# A minibinder against a CobQ/CobB/MinD/ParA nucleotide binding domain

The target was a CobQ/CobB/MinD/ParA nucleotide binding domain-containing protein from Pedobacter antarcticus, possibly represented here by a single domain. Its site was a largely helical surface of mixed hydrophobic and charged residues, with an adjoining loop. The binder was 80 residues long.

Target sequence: MVILLGNQKGGAGKSTLTILLANYLKLVHDLPVAVIDMDDQRSVEDHYMDAQKLENPELYEVVGSDLSHFPALYKAVFSKAPETIVIIDLPGKLDDDNLAAVFQKADLLICPFIYEKMTFKSTVLFSMVLKKINPNIKMMYVPSRIKGTVVYDTEAQVKEVLNQYGPITPPIPDKQIFQRVSTYEIPTRMYPDILPTMDMIYKEAILPFITNQDKKDGGKMAKMDIKI

Starting binder: DLEEFLERVDDSEAGPFALIDFLFDRVSDLMERRGLFTVSNLMRAAEGLLEIADVNPDALIEIPDDEAIRDFLEDAFRRR

Computed backbone of the complex, before any changes:
């Protein structure tokens, strides 16, 4: 399964959400997970490298990569471990033609956003293009509680429009604890804030896919880590 | 069927975006037939439609014919 974390506009907590989803799938559901960090800042890869220096248990492998290497990485992962859930932290700029291969292979988009007019337009633009390239993709939208102290008089329009592409989850709150995410644990006090969102993503998009995939493949595979 | 679609758009808060999505589908189909089906070109076309909706939403009604779609694409590709 290929899951994209992406939005056209930064500041919605994309890399934090990538880490939280990967941790949740591994720690809560014991699923085989790998993360491909394609963001220019490599924030997810940096967190992973810091965790390894601390001798913490490795929950999943994180690999930094450019878009141009995706076809080879996809083939390598799914030739050796086809049951692996691959989570891709997309680049900040989504107008690169090398994204076509990534978009065509994706099963699910998780799109963080805020209730702000310019971010909403960027989210719709991204959704339109991605749906055209891959009509079968599922989409889910995660509100960030980054406080606009901004009045949300367009909130009803945002919800009506985005729900045409996919469901909107409960929000991830904007709390200081999320500035200190790691790739090796979920702090116990963080669970009430993330479980409503993560459980919805799992139950509505991931579990149905995994159940259908197991039925088609007949359990033929060896579990493997992604090699660098 | 554009006229049936426009009747459904009138009374929805999502209505203007449903029109943009319908037009983008037609524009992108023409782009595919012309060998212009790339991520960057699709992003530019979508951005062009969203910009028209902000500035002059009545102009969106004039795009649905093939000549207007071609003119739209030529303008959108020149803006880079």
């Amino acid at each position: 399964m290929v899951i994209l974390l992406g939005n056209q506009k930064g500041g919605a907590g994309k890399s934090t959400l990538t880490i939280l989803l990967a941790n949740y799938l591994k720690l809560v559901h014991d699923l085989p997970v790998a993360v491909i960090d394609m963001d220019d800042q490599r924030s997810v890869e940096d967190h992973y490298m810091d965790a390894q220096k601390l001798e913490n248990p490795e929950l999943y492998e994180v690999v930094g990569s450019d878009l141009s290497h995706f076809p080879a990485l996809y083939k390598a992962v799914f030739s050796k471990a086809p049951e692996t859930i691959v989570i891709i932290d997309l680049p900040g700029k989504l107008d690169d033609d090398n994204l076509a291969a990534v978009f065509q292979k994706a099963d699910l988009l998780i799109c963080p956003f805020i209730y702000e007019k310019m971010t909403f337009k960027s989210t719709v633009l991204f959704s339109m293009v991605l749906k055209k390239i891959n009509p079968n993709i599922k989409m889910m939208y995660v509100p960030s509680r980054i406080k606009g102290t901004v009045v949300y008089d367009t909130e009803a329009q945002v919800k009506e429009v985005l729900n045409q592409y996919g469901p909107i989850t409960p929000p991830i709150p904007d709390k200081q604890i999320f500035q200190r995410v790691s790739t090796y644990e979920i702090p116990t006090r963080m669970y009430p804030d993330i479980l409503p969102t993560m459980d919805m993503i799992y139950k509505e998009a991931i579990l149905p896919f995994i159940t259908n995939q197991d039925k088609k493949d007949g359990g033929k595979m060896a579990k493997m880590d992604i090699k660098i | 069927d554009l006229e049936e679609f426009l009747e459904r758009v009138d009374d929805s808060e999502a209505g203007p975006f449903a029109l943009i999505d319908f037009l983008f589908d037609r524009v992108s189909d023409l782009m595919e037939r012309r060998g212009l089906f790339t991520v960057s070109n699709l992003m530019r076309a979508a951005e062009g439609l969203l910009e028209i909706a902000d500035v002059n939403p009545d102009a969106l009604i004039e795009i649905p014919d093939d000549e207007a779609i071609r003119d739209f694409l030529e303008d959108a590709f020149r803006r880079r």

Every structure and outcome below came from computational prediction, and none from laboratory measurement. Each variant was made from the baseline, the best design up to that point, and compared with it.

## Helix 3 and the loop before helix 2

L42V shortened a leucine in binder helix 3 that rested against target V129 and I133. This form was predicted to perform far worse than the baseline. Valine kept V129 but lost I133, which binder F37 picked up, and binder V39 left target F103. Leucine's reach and shape probably helped seat the helix.

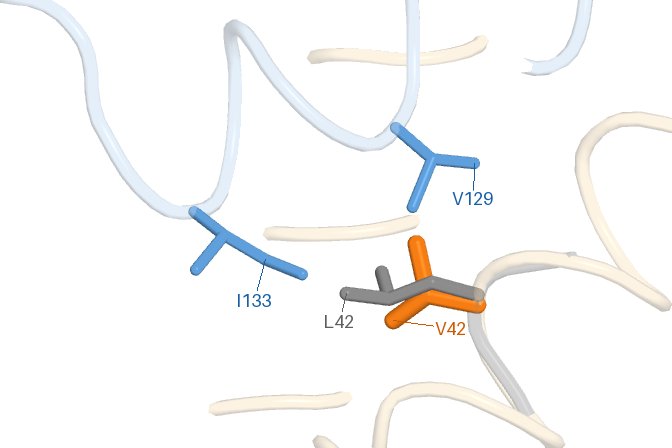
L42V beside target V129 and I133, with the old side chain gray, the new one orange and target residues blue. In every panel, a dashed line is a polar contact in that particular model; the description keeps to bonds found in a majority of the models.

S28N/D29N/L42R replaced that leucine together with binder S28 and D29, which formed a hydrogen bond and a salt bridge, respectively, with target K132. The variant was predicted to be a much weaker binder. No reliable complex was obtained. A charge on the hydrophobic patch was a plausible cause, although the mutations were not separated.

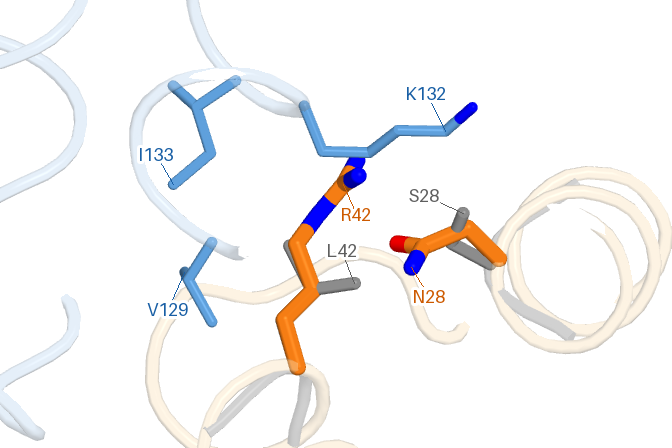
L42R and S28N with target V129, K132 and I133.

E13I/D21Y/L42V combined the valine with changes to binder E13, whose backbone bonded to target Q157, and D21, which hydrogen-bonded to target Y165. The combination appeared highly unfavorable to predicted binding. The binder could not be placed with confidence, and L42V, already costly alone, may have been sufficient explanation.

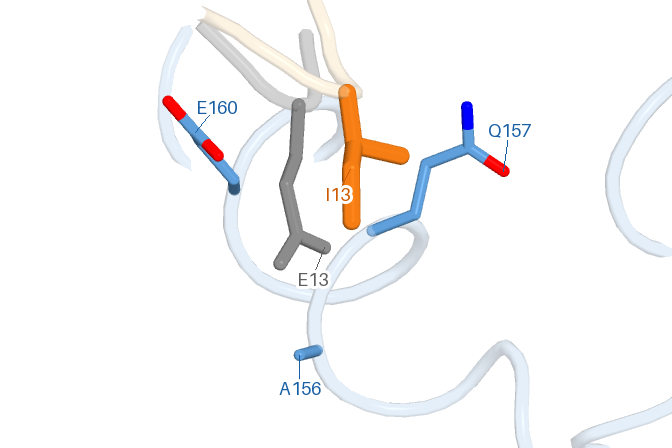
E13I, overlaid on the earlier design's pose, with target A156, Q157 and E160.

E13L changed only that loop glutamate, which lay close to the like charge of target E160. With this mutation, predicted affinity stayed about where it was. Leucine touched target A156, and its backbone bonded to Q157 and E160. Removing the charge thus brought no evident gain, perhaps because the position bonded through its main chain.

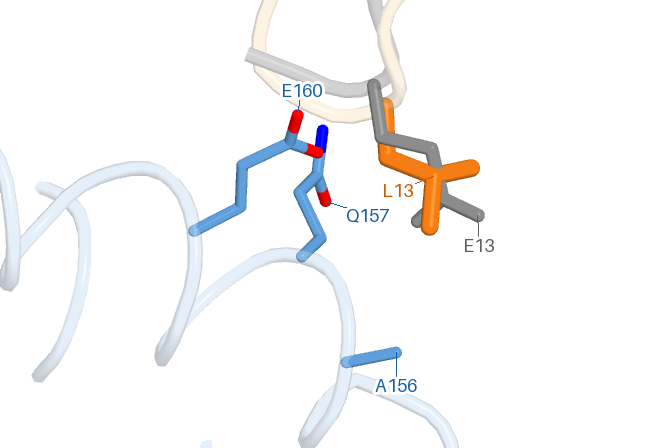
E13L with target A156, Q157 and E160.

F37I/L42D/M43R altered binder F37, which lay against target K132, along with L42 and M43, the latter nestled among target L94, D95, L125 and V129. In the model, these mutations strongly disfavored binding. No dependable pose emerged. Introducing charges into largely nonpolar surroundings was probably costly, but no single mutation could be blamed.

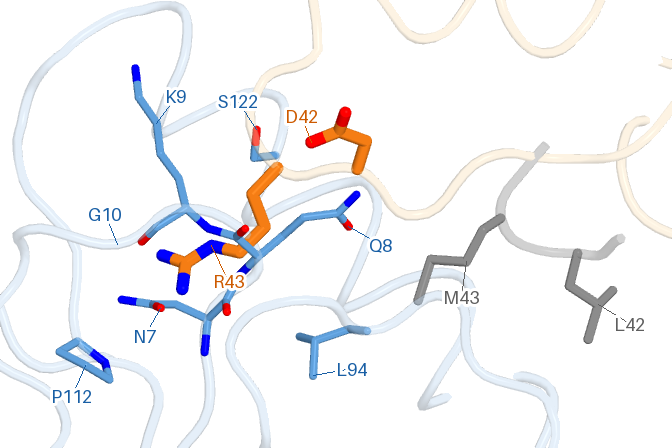
M43R and L42D, overlaid on the earlier design's pose, with target N7, Q8, K9, G10, L94, P112 and S122.

E13N/L42I/R80A changed the loop glutamate near target E160, the leucine on V129 and I133, and the binder's terminal arginine, which had no stable target contact. The set was predicted to disfavor complex formation markedly. N13 bonded to E160 through its backbone, and A80 made no lasting contact. Like valine, I42 retained only V129, and binder V39 again lost F103. The resemblance suggested that β-branched side chains fitted position 42 poorly, even at leucine's size.

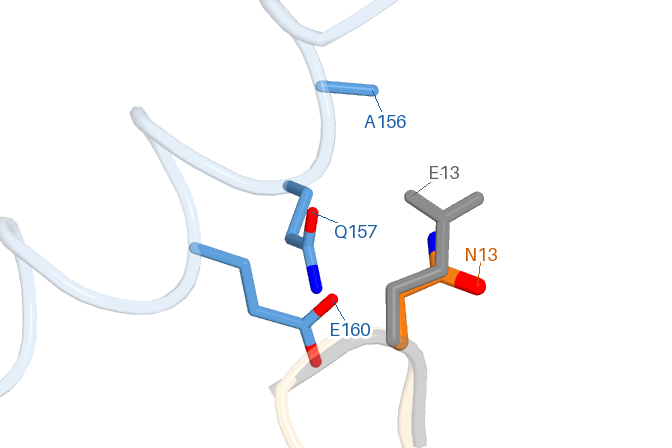
E13N with target A156, Q157 and E160.

A14Y enlarged a binder loop alanine that touched target E160 and V161 and bonded to E160 through its backbone. The predicted performance was on a par with the baseline. Tyrosine instead met target F120, T154, Q157 and V158, while binder E13 gained a salt bridge to K117 and S12 lost its bond to E160. The loop seemed to trade one set of contacts for a comparable one.

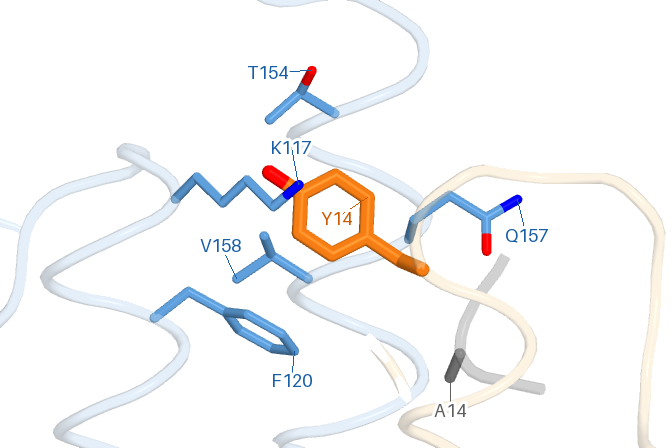
A14Y, with the old binder overlaid on the new pose, among target K117, F120, T154, Q157 and V158.

## Helix 2 and its flanking loops

F17Y/S28A/M31A changed binder F17, which contacted target F120 and V161, S28, which bonded to K132, and M31, which had no persistent target partner. The variant was predicted to bind neither more strongly nor more weakly. Y17 preserved the ring's contacts, A31 stayed clear of the target, and A28 still touched K132. The serine's hydrogen bond therefore appeared dispensable in this setting.

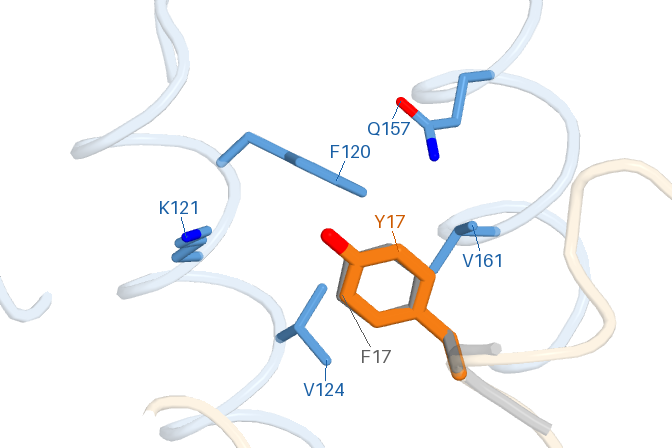
F17Y with target F120, K121, V124, Q157 and V161.

S12N/F24A/S28K replaced the binder serines bonded to target E160 and K132, and F24, which covered M128, V129 and K132. These mutations seemed unfavorable to binding in the prediction. N12 had no stable contact, and A24 and K28 touched only K132. Binder D21 lost its bond to Y165, and D29 its salt bridge. Lost aromatic coverage and a lysine placed beside a lysine could both have contributed.

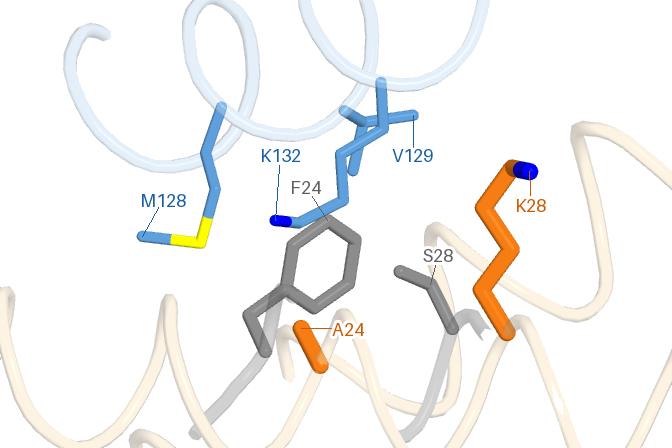
F24A and S28K with target M128, V129 and K132.

I20L/S28A/V39I altered binder I20, which rested on target M128, S28 beside K132, and V39, which sat among D95, D96, D97, L99, A100 and F103. Predicted affinity remained essentially level. I39 kept those neighbors and added I133, and A28 stayed against K132, but L20 only grazed V124 and M128, and binder D21 lost its bond to Y165. Small gains and losses may have canceled.

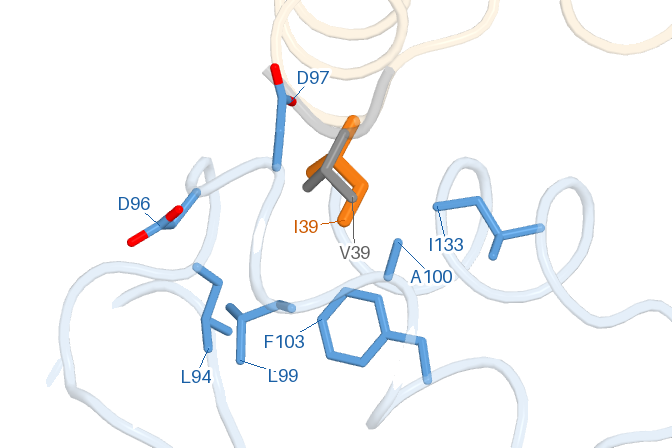
V39I with target L94, D96, D97, L99, A100, F103 and I133.

S28N was next made alone, replacing the binder serine that touched and bonded to target K132. It was predicted to disfavor binding sharply. Asparagine touched K132 without the bond. Farther away, binder V39 lost L99 and F103, while S40 gained a bond to the D95 backbone. Because the alanine variants had tolerated losing the K132 bond, the larger side chain may have shifted the binder, although the contacts did not establish this.

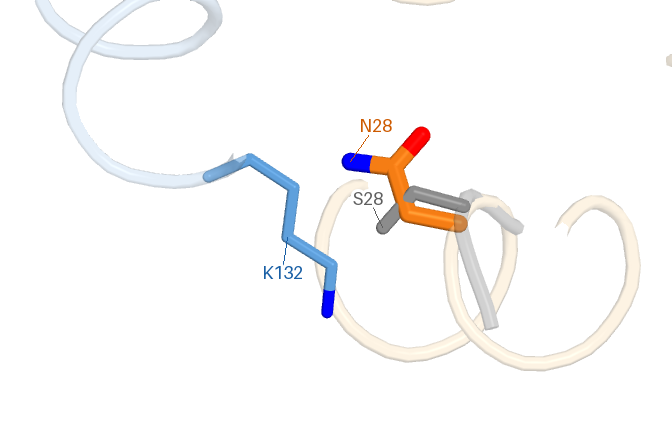
S28N beside target K132.

E13L/A14P/R80Y changed the binder loop residues whose backbones bonded to target Q157 and E160, plus the unengaged terminal arginine. The variant was expected to disfavor complex formation. L13 moved to target Q164, Y80 remained unengaged, and P14 touched E160 and V161 without the backbone bond. Binder S12 also lost its bond to E160. Proline, which lacks an amide hydrogen and restricts the backbone, was a reasonable but unproven suspect, since E13L alone had been neutral.

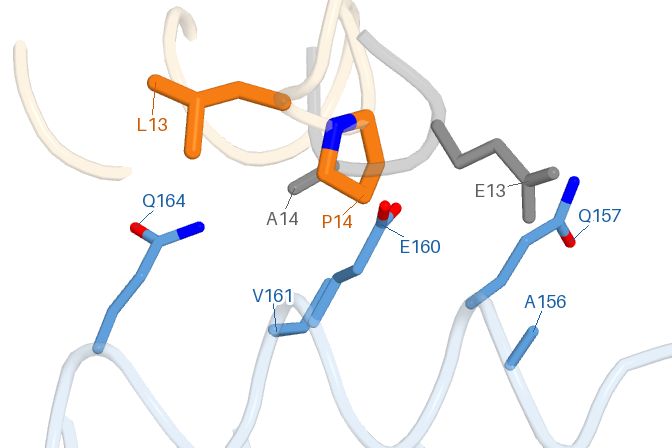
A14P and E13L with target A156, Q157, E160, V161 and Q164.

## Helix 3 and the interface periphery

F17Y/E32R/M43N changed binder F17 on target F120 and V161, E32, which lacked a stable contact, and M43 among L94, D95, L125 and V129. This form was predicted to perform better and became the baseline. N43 hydrogen-bonded to target Q8 and the L94 backbone while still touching D95 and L125. Y17 added Q157, and R32 brushed K132, which lost its polar bonds to binder S28 and D29. A compact amide may have suited the polar groups bordering this pocket. F17Y had earlier been part of a neutral variant, but none of these mutations was tested alone.

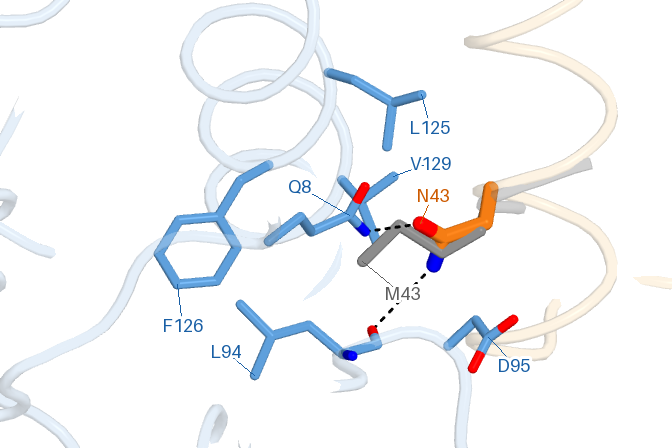
M43N with target Q8, L94, D95, L125, F126 and V129.

E13A/S40R/L49S was built on this new baseline, in which binder E13 touched target E160, S40 bonded to D97 through side chain and backbone, and L49 lightly contacted M128. It was predicted to be a far weaker binder. The complex could not be modelled with confidence. Arginine may have been too bulky for the serine's place despite the nearby aspartates, or L49S may have loosened the binder's own fold.

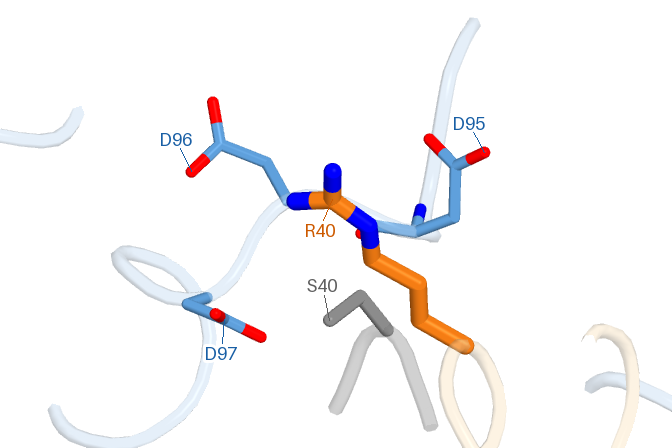
S40R, overlaid on the earlier design's pose, with target D95, D96 and D97.

P64D replaced a binder loop proline with no stable target contact. It appeared favorable to predicted binding and was carried forward. D64 made no lasting contact either. Binder V39 exchanged its packing against target D95, D96 and D97 for L94, while S40 met D95 and N43 met L94. The contacts did not explain how this distant mutation acted, and an indirect effect on the fold remained conjecture.

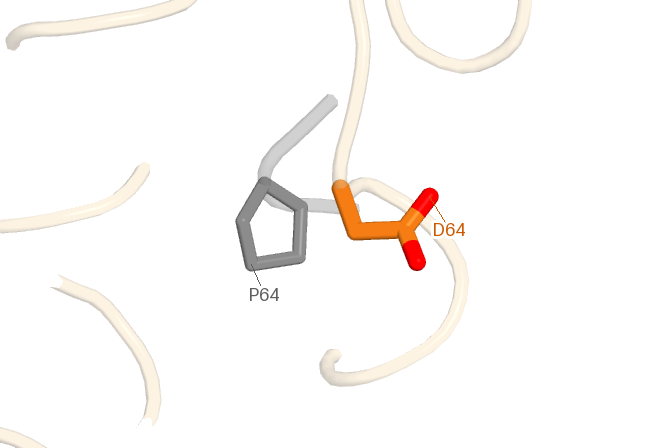
P64D, with no target residue near enough to be drawn.

## The interface as a whole

The best design carried F17Y/E32R/M43N/P64D. It was predicted to bind far better than the starting design, and its interface was modelled with confidence.

Final binder: DLEEFLERVDDSEAGPYALIDFLFDRVSDLMRRRGLFTVSNLNRAAEGLLEIADVNPDALIEIDDDEAIRDFLEDAFRRR

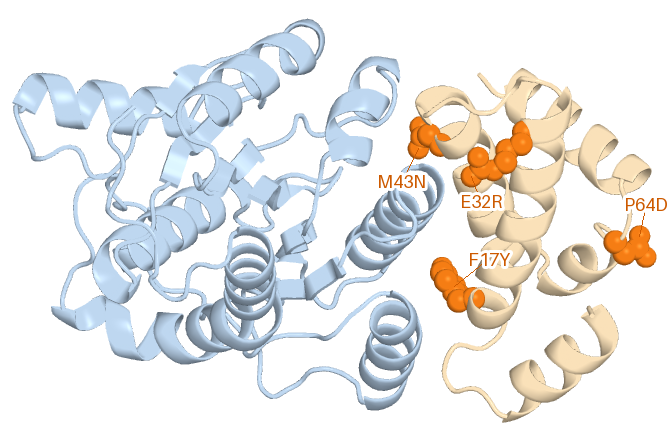
The final complex, with the target pale blue, the binder pale orange and side chains differing from the start shown as orange spheres.

The predictions favored a hydrophobic center, with binder L42 against target V129 and I133, valine or isoleucine at 39 near L99 and A100, and F24, I20 and L50 over M128 and L125. Phenylalanine or tyrosine at binder position 17 suited target F120 and V161. Around this center, the best design retained binder S40 at D97, D21 at Y165, and D25 and D54 at K132 and K121. Asparagine at 43 and aspartate at 64 belonged to the improved designs, with only the latter tested alone. Binder position 28 favored a small side chain, whereas 13 accepted leucine and 14 tyrosine.

The clearest mutations to avoid in the predictions were L42V and S28N. Isoleucine or a charge at 42, arginine at 40 or 43, proline at 14 and alanine at 24 also accompanied predicted losses, but only in combination with other mutations.